The target is a TfoX/Sxy family protein from Actinomycetes, possibly a single domain of it. The binder, an antibody Fv, covers a site made of a loop rich in glycine, alanine and methionine together with the neighbouring strands.

Target sequence: MFGGRSFLVNEKMVASARQAGNLLVRVDAARHKELVRRPGAGAAQMGAGCTMGAGWIEVARGAIDDDESLSAWVAVAMEFNRAATGHRP

Starting design: VH: EVQLLESGPELVRLGASVKVSCKASGYSLDPYTDYWVKQSHGKSLEWIGYIGHEDGERSYNQKFKGKATLTVDKSSSTAFMHLNSLTSEDSAVYYCARVEIEIEDDRLVEYWGQGTSVTVSS VL: DIVMTQAAPSVPVTPGESVSISCRSSKSLLPSFGNAQLYWFLQRPGQSPQLLIYRVSNLASGVPDRFSGSGSGTAFTLRISKVEAEDVGVYYCMQAQEEPKTFGGGTKLDVK

Here is the predicted structure of the unmutated complex.
């Protein structure tokens, strides 16, 4: 459970809890097409018929029920966060 | 906060083309997406399509494929909709809209242009 | 195409009363990621549309809590409690579950 809706590192979102418990993650846009094909994943919905665009992934609650699945998604988002904020692994 | 200003009314001939602009001012939340709506006959609304500002990715209502083309000019913060091969059925008010999300609250924020009247004459 | 039907083209109301506006879809709007993609818009006279309700029941930013949305499957409702004079306009539902995205025909709220 996040301490609020969002988990931020270096003032940039890594992951957020959406309504119904789905996970919103921010990833490298270049990996968007591959990542949306993973089980339970898809392009994050903005609303009003729009998506959030490349690099925004929504993961169904049922696909992240276990710690391994959740950790894998957070790790992918952390790789983007480190690159975007100038931190190296 | 964002303000969207559309180009002014257009009177155009059958078979011609028109380009409607939608200039944004102010500061948007990240992420945001622009979309377009047609309102014919003073009553009906029709979803045309959307375009992402960062990647320029476009998605169209199938009814408008071949009719409408959405583009952005990042340097001027302006979105465009081009309508080709105009017929009387294209006479309508066209709106641009921007949808943003307040990620912390998972809440939508939406802004609308004032509308552009397009009138197709013979 | 999913047809969105708003059976009442107009609903008269007196300020202070509550009103419900119905919207039916020709096909069940099955949830995606737990969310049915059903939206409500208001267009006041002479103004642009504005989003009121997204994903069935969520209030858009700045929308008063006297507006509420409910429903599932093929039947959806917008409820306005204690209607105010400023609520006059045309209310549209929209589905974004399937292409093409489609609007209802609108319901005019006729505030006396």
């Amino acid at each position: 459970m996040f301490g609020g809706r969002s988990f931020l590192v270096n003032e940039k979102m890594v992951a957020s809890a959406r309504q119904a418990g789905n996970l919103l993650v921010r990833v490298d846009a270049a990996r968007h097409k591959e990542l949306v094909r993973r089980p339970g994943a898809g392009a994050a919905q903005m609303g009003a018929g729009c998506t959030m665009g490349a690099g925004w992934i929504e993961v169904a609650r049922g696909a992240i029920d276990d710690d391994e699945s959740l950790s894998a998604w957070v790790a992918v988002a952390m790789e983007f966060n480190r690159a975007a904020t100038g931190h190296r692994p | 906060e964002v303000q969207l200003l559309e180009s002014g009314p257009e009177l155009v001939r059958l078979g011609a083309s028109v380009k409607v602009s939608c200039k944004a001012s102010g500061y948007s939340l990240d992420p945001y997406t622009d979309y377009w709506v047609k309102q014919s006959h003073g009553k009906s609304l029709e979803w045309i399509g959307y375009i992402g500002h960062e990647d320029g990715e476009r998605s169209y209502n199938q009814k408008f494929k071949g009719k409408a083309t959405l583009t952005v000019d990042k340097s001027s913060s302006t979105a465009f909709m081009h309508l080709n091969s105009l017929t009387s059925e294209d006479s309508a008010v066209y709106y641009c809209a921007r949808v943003e999300i307040e990620i912390e609250d998972d809440r939508l924020v939406e802004y609308w242009g004032q509308g552009t009247s397009v009138t197709v004459s013979s | 195409d999913i047809v969105m039907t708003q059976a009442a083209p107009s609903v008269p109301v007196t300020p202070g009363e509550s009103v419900s506006i119905s919207c039916r879809s020709s096909k069940s709007l099955l949830p995606s990621f737990g969310n049915a993609q059903l939206y409500w818009f208001l267009q006041r006279p002479g103004q642009s549309p504005q989003l009121l309700i997204y994903r069935v029941s969520n209030l858009a930013s700045g929308v008063p809590d006297r507006f509420s949305g409910s429903g599932s499957g093929t039947a959806f409702t917008l409820r306005i409690s204690k209607v105010e004079a400023e609520d006059v306009g045309v209310y549209y539902c929209m589905q974004a579950q399937e292409e093409p995205k489609t609007f209802g025909g609108g319901t005019k709220l006729d505030v006396k």

Every structure and every change in binding described here comes from computation, not measurement. Numbering runs sequentially along each chain. Binder residues carry a VH or VL label, and unlabelled residues belong to the target.

At the start, both chains surround the target loop from Met46 to Ala54. VH Asp30 and VH Asp106 form salt bridges with Arg26 and Arg18, while VL Phe33 lies against a patch including Ala41, Val59 and Ala60. Each candidate is made from, and compared with, the best design up to that point, called the template.

## Candidate 1

VH D30N, Y50R and D106T with VL F33R make predicted binding far weaker. No reliable complex emerges, so only the old contacts offer clues. The mutations remove the acids paired with Arg26 and Arg18, and put arginines where aromatic rings lay against Cys50 and Val59. Adding positive charge to a site with arginines of its own is plausibly costly.

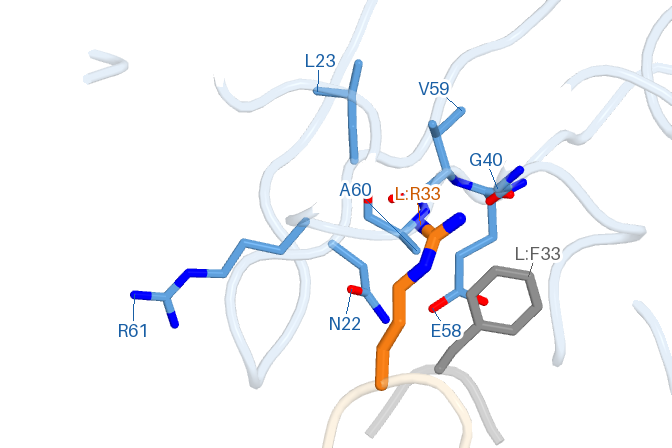
VL F33R is laid onto the template's pose near Asn22, Glu58 and Val59, with the old side chain gray, the new one orange and target residues blue. Each close-up shows one of several predicted models, with close polar atoms joined by dashes; the text goes by what most predictions agree on, which may be fewer bonds.

## Candidate 2

VH Y35R, G52N and V99L with VL N35Y are predicted to boost binding. VL Asn35 only grazed Asn22, but the longer tyrosine reaches Ala20, Gln45 and Glu58, hydrogen bonding to the last. VH Asn52 gains a bond to the Thr51 backbone as VH Thr33 loses one. VH Leu99 keeps Met46 and trades Cys50 for Gly47, while VH Arg35 largely gives up Ala48 and Cys50. No mutation can be credited alone, and all four enter the template.

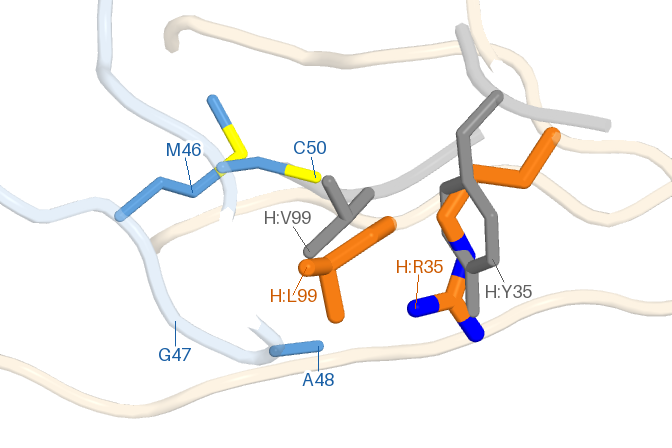
VH V99L and Y35R are shown beside Met46, Gly47, Ala48 and Cys50.

## Candidate 3

With VH D55G and VL F33I, the design is a poorer predicted binder. Glycine in CDR-H2 has no side chain to hydrogen bond with the Ala54 backbone. Isoleucine in CDR-L1 is hydrophobic, yet loses the patch around Ala41 and Val59, suggesting that the ring's flat shape matters too.

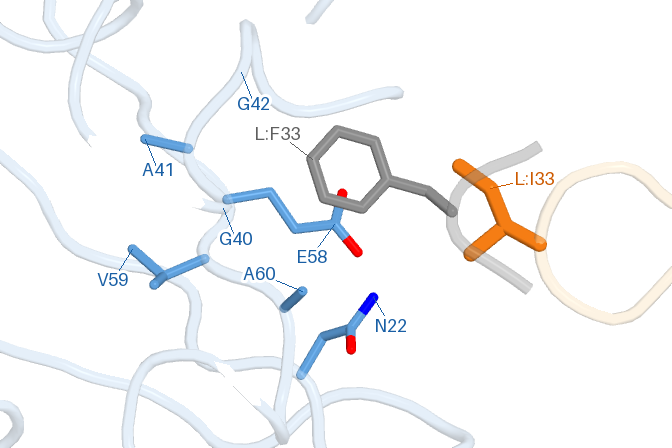
VL F33I is shown with Asn22, Ala41, Glu58 and Val59.

## Candidate 4

VH P31V and T33A with VL F33N and Q37N are predicted to diminish binding greatly. The binder shifts, and none of the new residues holds a steady contact. VH Pro31 had rested on Met52 and Trp56, VH Thr33 on Met46 and Cys50, and VL Phe33 on its patch, whereas VL Gln37 was marginal. Losing several nonpolar supports together may explain the movement.

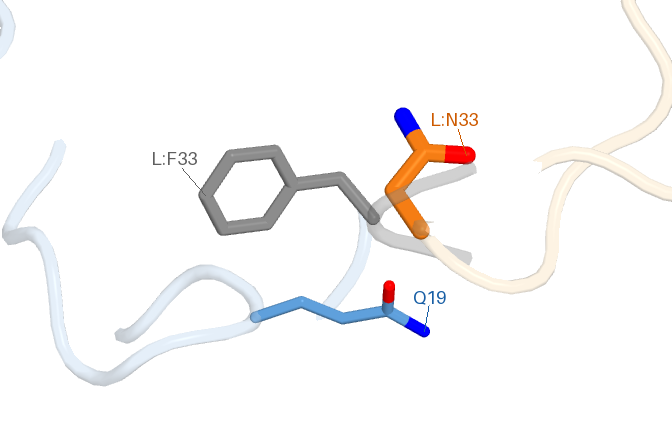
VL F33N is shown near Gln19, with the old binder laid onto the new pose.

## Candidate 5

Predicted binding is much weaker after VL Y39R, N58D, A96G and E99I. The complex cannot be modelled with confidence. In the template, VL Tyr39 and VL Ala96 nestle against Ala48, VL Asn58 hydrogen bonds to Gln19, and VL Glu99 skims Gly49. Arginine may fit poorly against this small, uncharged stretch of loop, but its effect is not isolated.

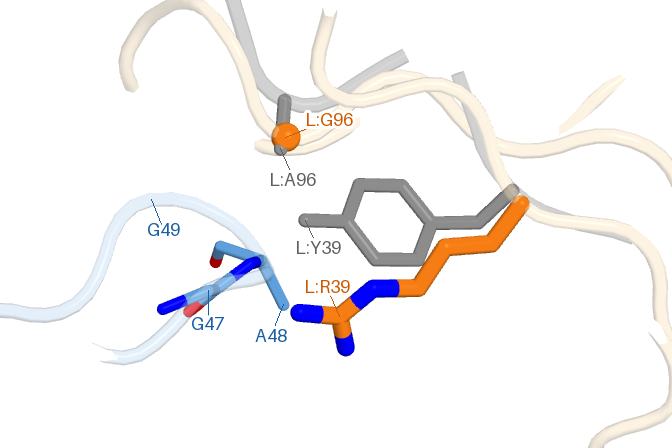
VL Y39R and A96G are laid onto the template's pose beside Gly47, Ala48 and Gly49.

## Candidate 6

VH T33H and D55L give a poorer predicted binder. Histidine keeps threonine's contacts with Met46 and Cys50. Leucine still touches Ala54 but cannot hydrogen bond through its side chain, and VH Asn52 loses its bond to Thr51, although VL Arg55 gains one to Met46. Both replacements of VH Asp55 lose the Ala54 bond, hinting that a polar acceptor is useful there.

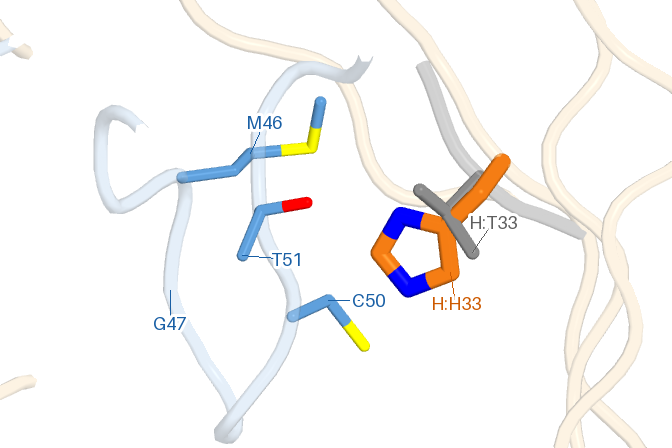
VH T33H is shown with Met46, Gly47, Cys50 and Thr51.

## Candidate 7

Combining VH T33I with VL R55F is predicted to diminish binding sharply. There is no dependable pose to inspect. VL Arg55 sits near the like-charged Arg18, but it also hydrogen bonds to Gln19, which a phenyl ring cannot do. That loss, or extra bulk from VH Ile33 beside Met46 and Cys50, could be responsible.

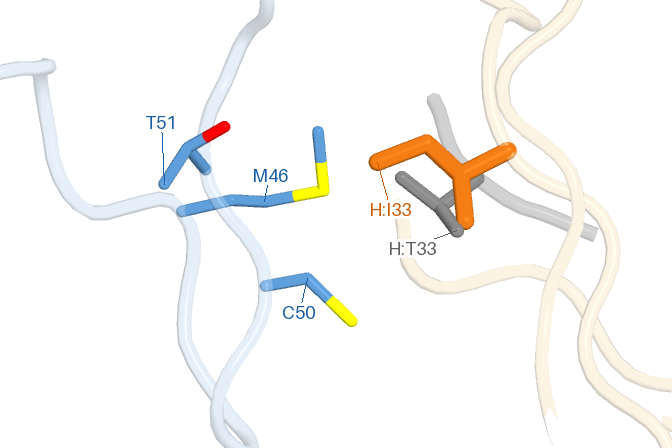
VH T33I is laid onto the template's pose next to Met46, Cys50 and Thr51.

## Candidate 8

VH D106W with VL F33R, Y39H and R55H yields a far poorer predicted binder. Again the binder's placement is uncertain. Tryptophan at this CDR-H3 position cannot form the salt bridge with Arg18, and the VL mutations replace residues that engaged Val59, Ala48 and Gln19. The damage could come from any of these regions.

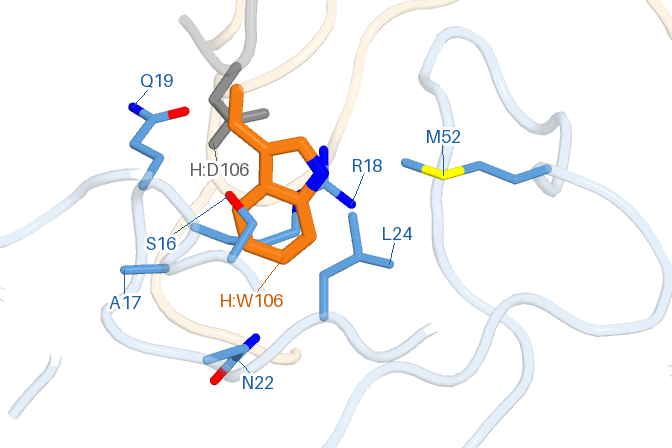
VH D106W is laid onto the template's pose near Ser16, Arg18 and Gln19.

## Candidate 9

VH E104Y and VL K101V leave predicted binding about the same. Where glutamate brushed Ser6, tyrosine spreads over Ser6, Leu8 and Met13. Meanwhile, the shorter valine in CDR-L3 withdraws from Ala48 and Gly49. The effects may cancel, or both may be small. Neither mutation is kept.

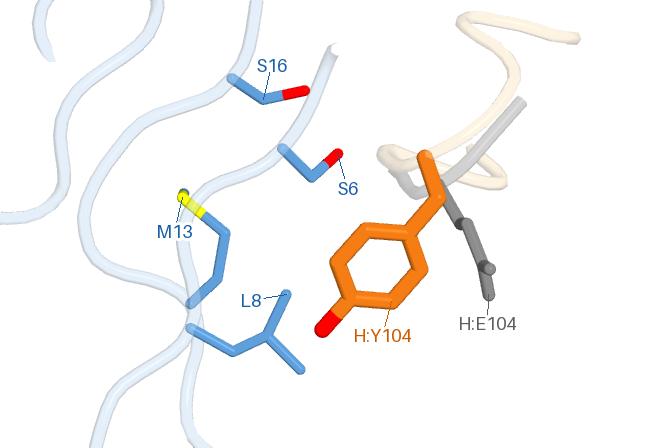
VH E104Y is shown with Ser6, Leu8, Met13 and Ser16.

## Candidate 10

Under VH Y32R, I103N, D106E and L108T, predicted binding becomes far weaker. The binder settles differently. VH Asn103 abandons the hydrophobic surface of Met13, Leu24, Met52 and Trp56, and VH Glu106 loses Arg18 and Gln19 despite keeping its charge. VH Thr108 still meets Met46, and VH Arg32 gains Met52 and Trp56, apparently without making up for the losses.

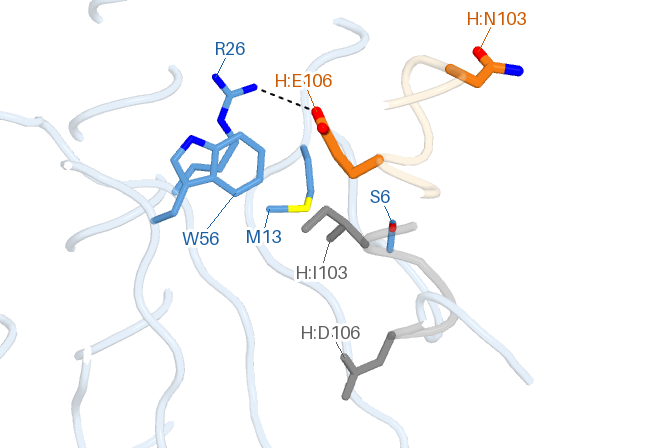
VH D106E and I103N are shown with Ser6, Met13, Arg26 and Trp56, with the old binder laid onto the new pose.

## Candidate 11

The CDR-H1 pair VH P31S and Y32K is predicted to diminish binding substantially. Serine hydrogen bonds to the Met52 backbone but lets go of Trp56, and VH Asn52 loses its bond to Thr51. Lysine, like the tyrosine before it, scarcely meets Met46. These modest changes do not fully explain the drop, though lost nonpolar cover on Trp56 and added positive charge may contribute.

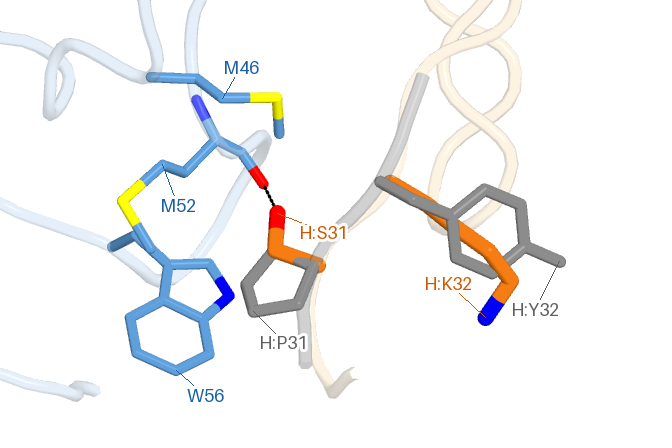
VH P31S and Y32K are shown beside Met46, Met52 and Trp56.

## Candidate 12

VH R35Y, which restores the starting residue, and VL K101P make a better predicted binder. The tyrosine again lies against Ala48 and Cys50. Proline makes less contact than lysine did, but framework residue VH Trp47 now touches Gly49 and hydrogen bonds to the Ala48 backbone. VH Glu104 gains a backbone bond to Arg5, while VH Asn52 and VH Ile103 lose contacts. Removing two long, charged side chains may let the uncharged loop sit more snugly. Both mutations join the template.

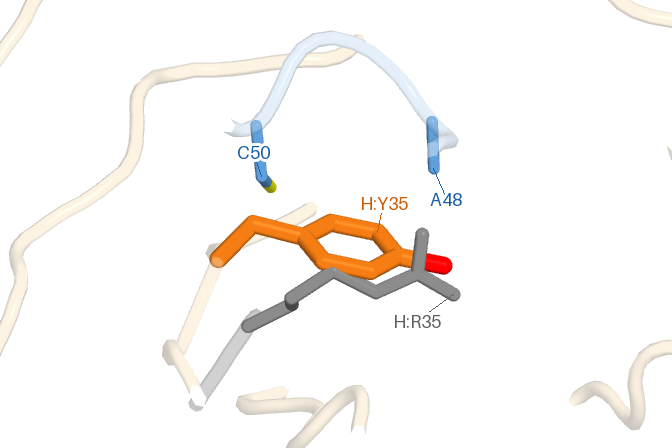
VH R35Y is shown with Ala48 and Cys50.

## Candidate 13

Predicted binding is far weaker with VH D105A and L108Y plus VL F33T and R55S. The new VH residues gain hydrogen bonds, alanine through its backbone to Gln19 and tyrosine to the Met46 backbone. However, both shortened VL residues lose steady contact, and VL Tyr35 parts from Glu58. The loosened VL grip probably outweighs the gains.

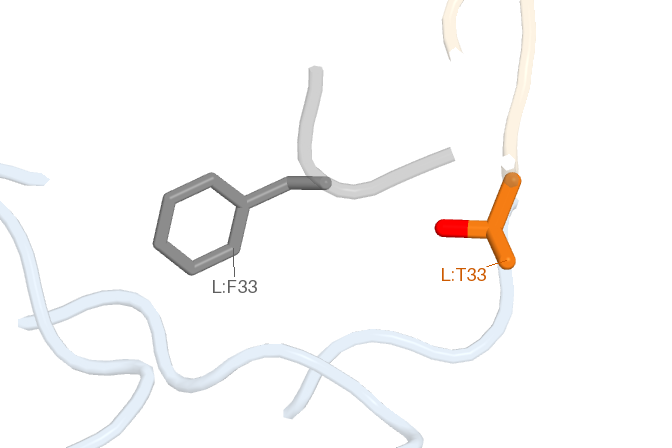
VL F33T is shown with the old binder laid onto the new pose and no target residue near enough to draw.

## Candidate 14

VH I103F and E104R are predicted to diminish binding. Isoleucine has only glancing contacts in this template, whereas phenylalanine covers the stretch from Met13 to Ser16 along with Leu24, Arg26 and Trp56. Arginine touches Met13 but forfeits the bonds to Arg5 and Ser6, and VH Asp106 loses its bond to Gln19. The extra packing seems not to repay the disrupted polar contacts and reversed charge.

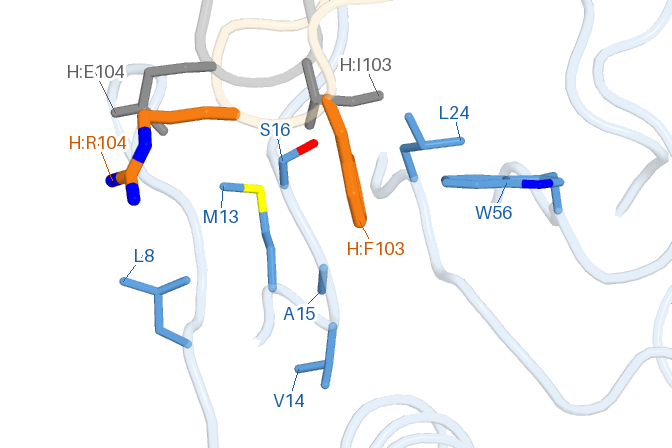
VH I103F and E104R are shown with Leu8, Met13, Ser16, Leu24 and Trp56.

## Candidate 15

VH D30R, N52Y and E100D with VL Y39L produce a much poorer predicted binder. VH Tyr52 gains contact with Met52 and Gly53, VH Asp100 stays peripheral, and VL Leu39 touches Ala48 without tyrosine's hydrogen bond. VH Arg30 loses the salt bridge and brings the same charge as its former partner, Arg26, making it a likely contributor.

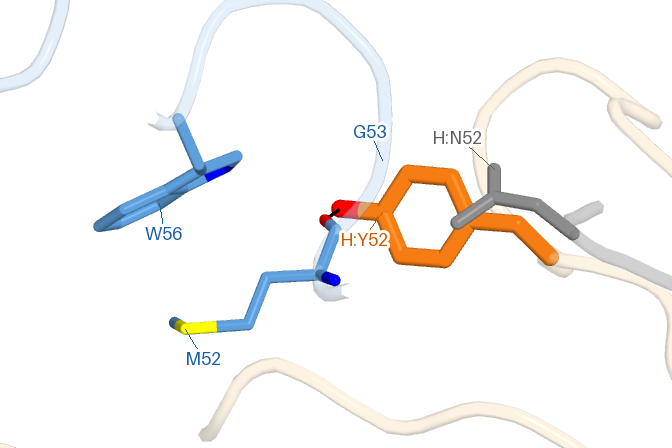
VH N52Y is shown beside Met52, Gly53 and Trp56.

## Candidate 16

After VH I101M, D106S and L108R with VL F33Y, predicted binding is greatly weakened. VH Met101 trades Met46 for Met13 and Leu24. VH Ser106 drops the Arg18 salt bridge, and VH Arg108, though bonded to the Met46 backbone, places a positive charge near Arg18. Attraction there probably turns into repulsion. VL Tyr33 adds just a hydroxyl, yet in this combination it slips off phenylalanine's patch.

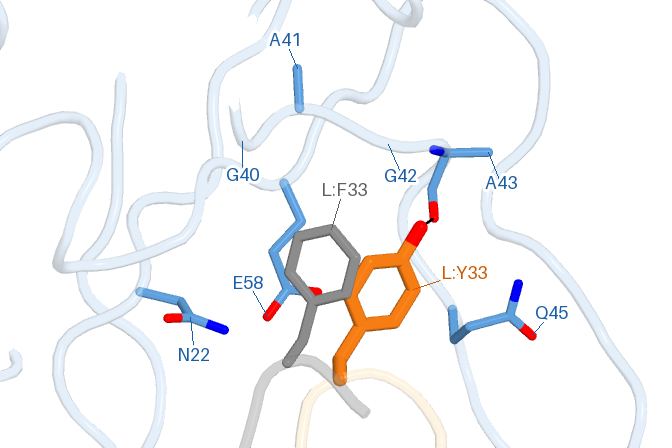
VL F33Y is shown with Asn22, Ala41, Gly42 and Glu58.

## Candidate 17

VH D30E and P31V make little difference to predicted binding. Glutamate preserves the salt bridge with Arg26, and valine keeps Met52 and Trp56 while losing Met46. Charge and nonpolar character seem to matter more here than exact identity. The result also suggests that VH P31V alone does not explain candidate 4. The template stands.

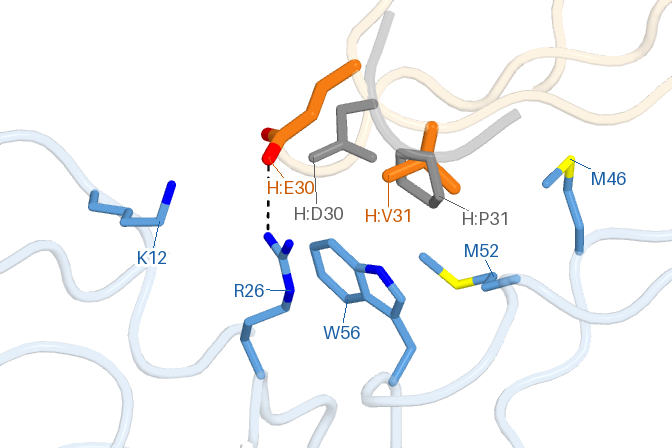
VH P31V and D30E are shown with Arg26, Met46, Met52 and Trp56.

## Candidate 18

With VH Y32S and Y35L plus VL Y35L and Y39P, predicted binding is essentially unchanged. VH Ser32 remains marginal and VH Leu35 keeps Cys50. VL Leu35 exchanges Ala20 and Glu58 for Gln19, and VL Pro39 loses Gly47 and Ala48. The contacts do not explain why these losses cost so little, but none of the four tyrosines appears indispensable. The mutations are not carried forward.

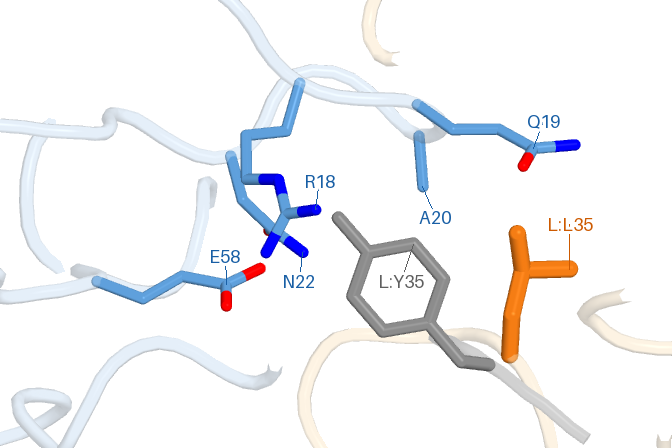
VL Y35L is shown near Gln19, Ala20, Asn22 and Glu58.

## What this target wants

Candidate 12 is the best design overall, carrying VH G52N and V99L and VL N35Y and K101P relative to the start. It is a far better predicted binder than the starting design, with a moderately confident modelled interface.

Final design: VH: EVQLLESGPELVRLGASVKVSCKASGYSLDPYTDYWVKQSHGKSLEWIGYINHEDGERSYNQKFKGKATLTVDKSSSTAFMHLNSLTSEDSAVYYCARLEIEIEDDRLVEYWGQGTSVTVSS VL: DIVMTQAAPSVPVTPGESVSISCRSSKSLLPSFGYAQLYWFLQRPGQSPQLLIYRVSNLASGVPDRFSGSGSGTAFTLRISKVEAEDVGVYYCMQAQEEPPTFGGGTKLDVK

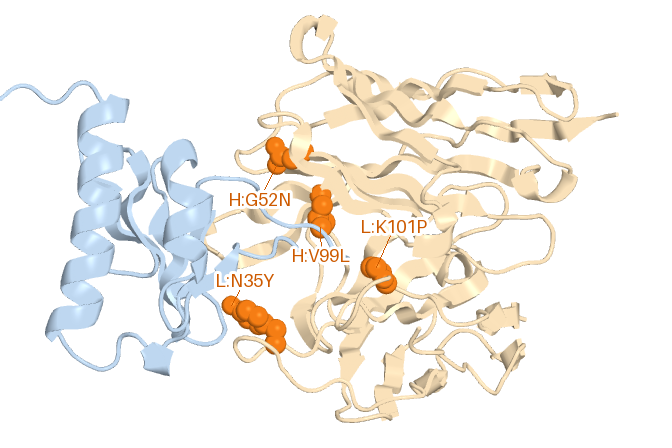
The final complex is shown with the target pale blue, the binder pale orange and side chains that differ from the start as orange spheres.

The predictions favor acids facing the target's arginines: aspartate or glutamate at VH 30 for Arg26, and aspartate at VH 106 for Arg18. They also favor phenylalanine at VL 33, against Ala41, Val59 and Ala60. Every candidate replacing VH Asp106 or VL Phe33 fares worse, though always with other mutations present.

Around the central loop, the predictions favor mostly nonpolar side chains: proline or valine at VH 31, tyrosine or leucine at VH 35, and leucine or isoleucine at VH 99, 101 and 108 beside Met46. Small VH Thr33, and the hydrogen bonds from VH Asp55 to Ala54 and VL Arg55 to Gln19, also look worth keeping. VL Tyr35 and VL Tyr39 make good contacts but appear replaceable in some combinations.

The predictions argue against new positive charge near Arg18, Arg26 or the central loop, and against gaining contact area at the expense of the salt bridges or VL Phe33's patch.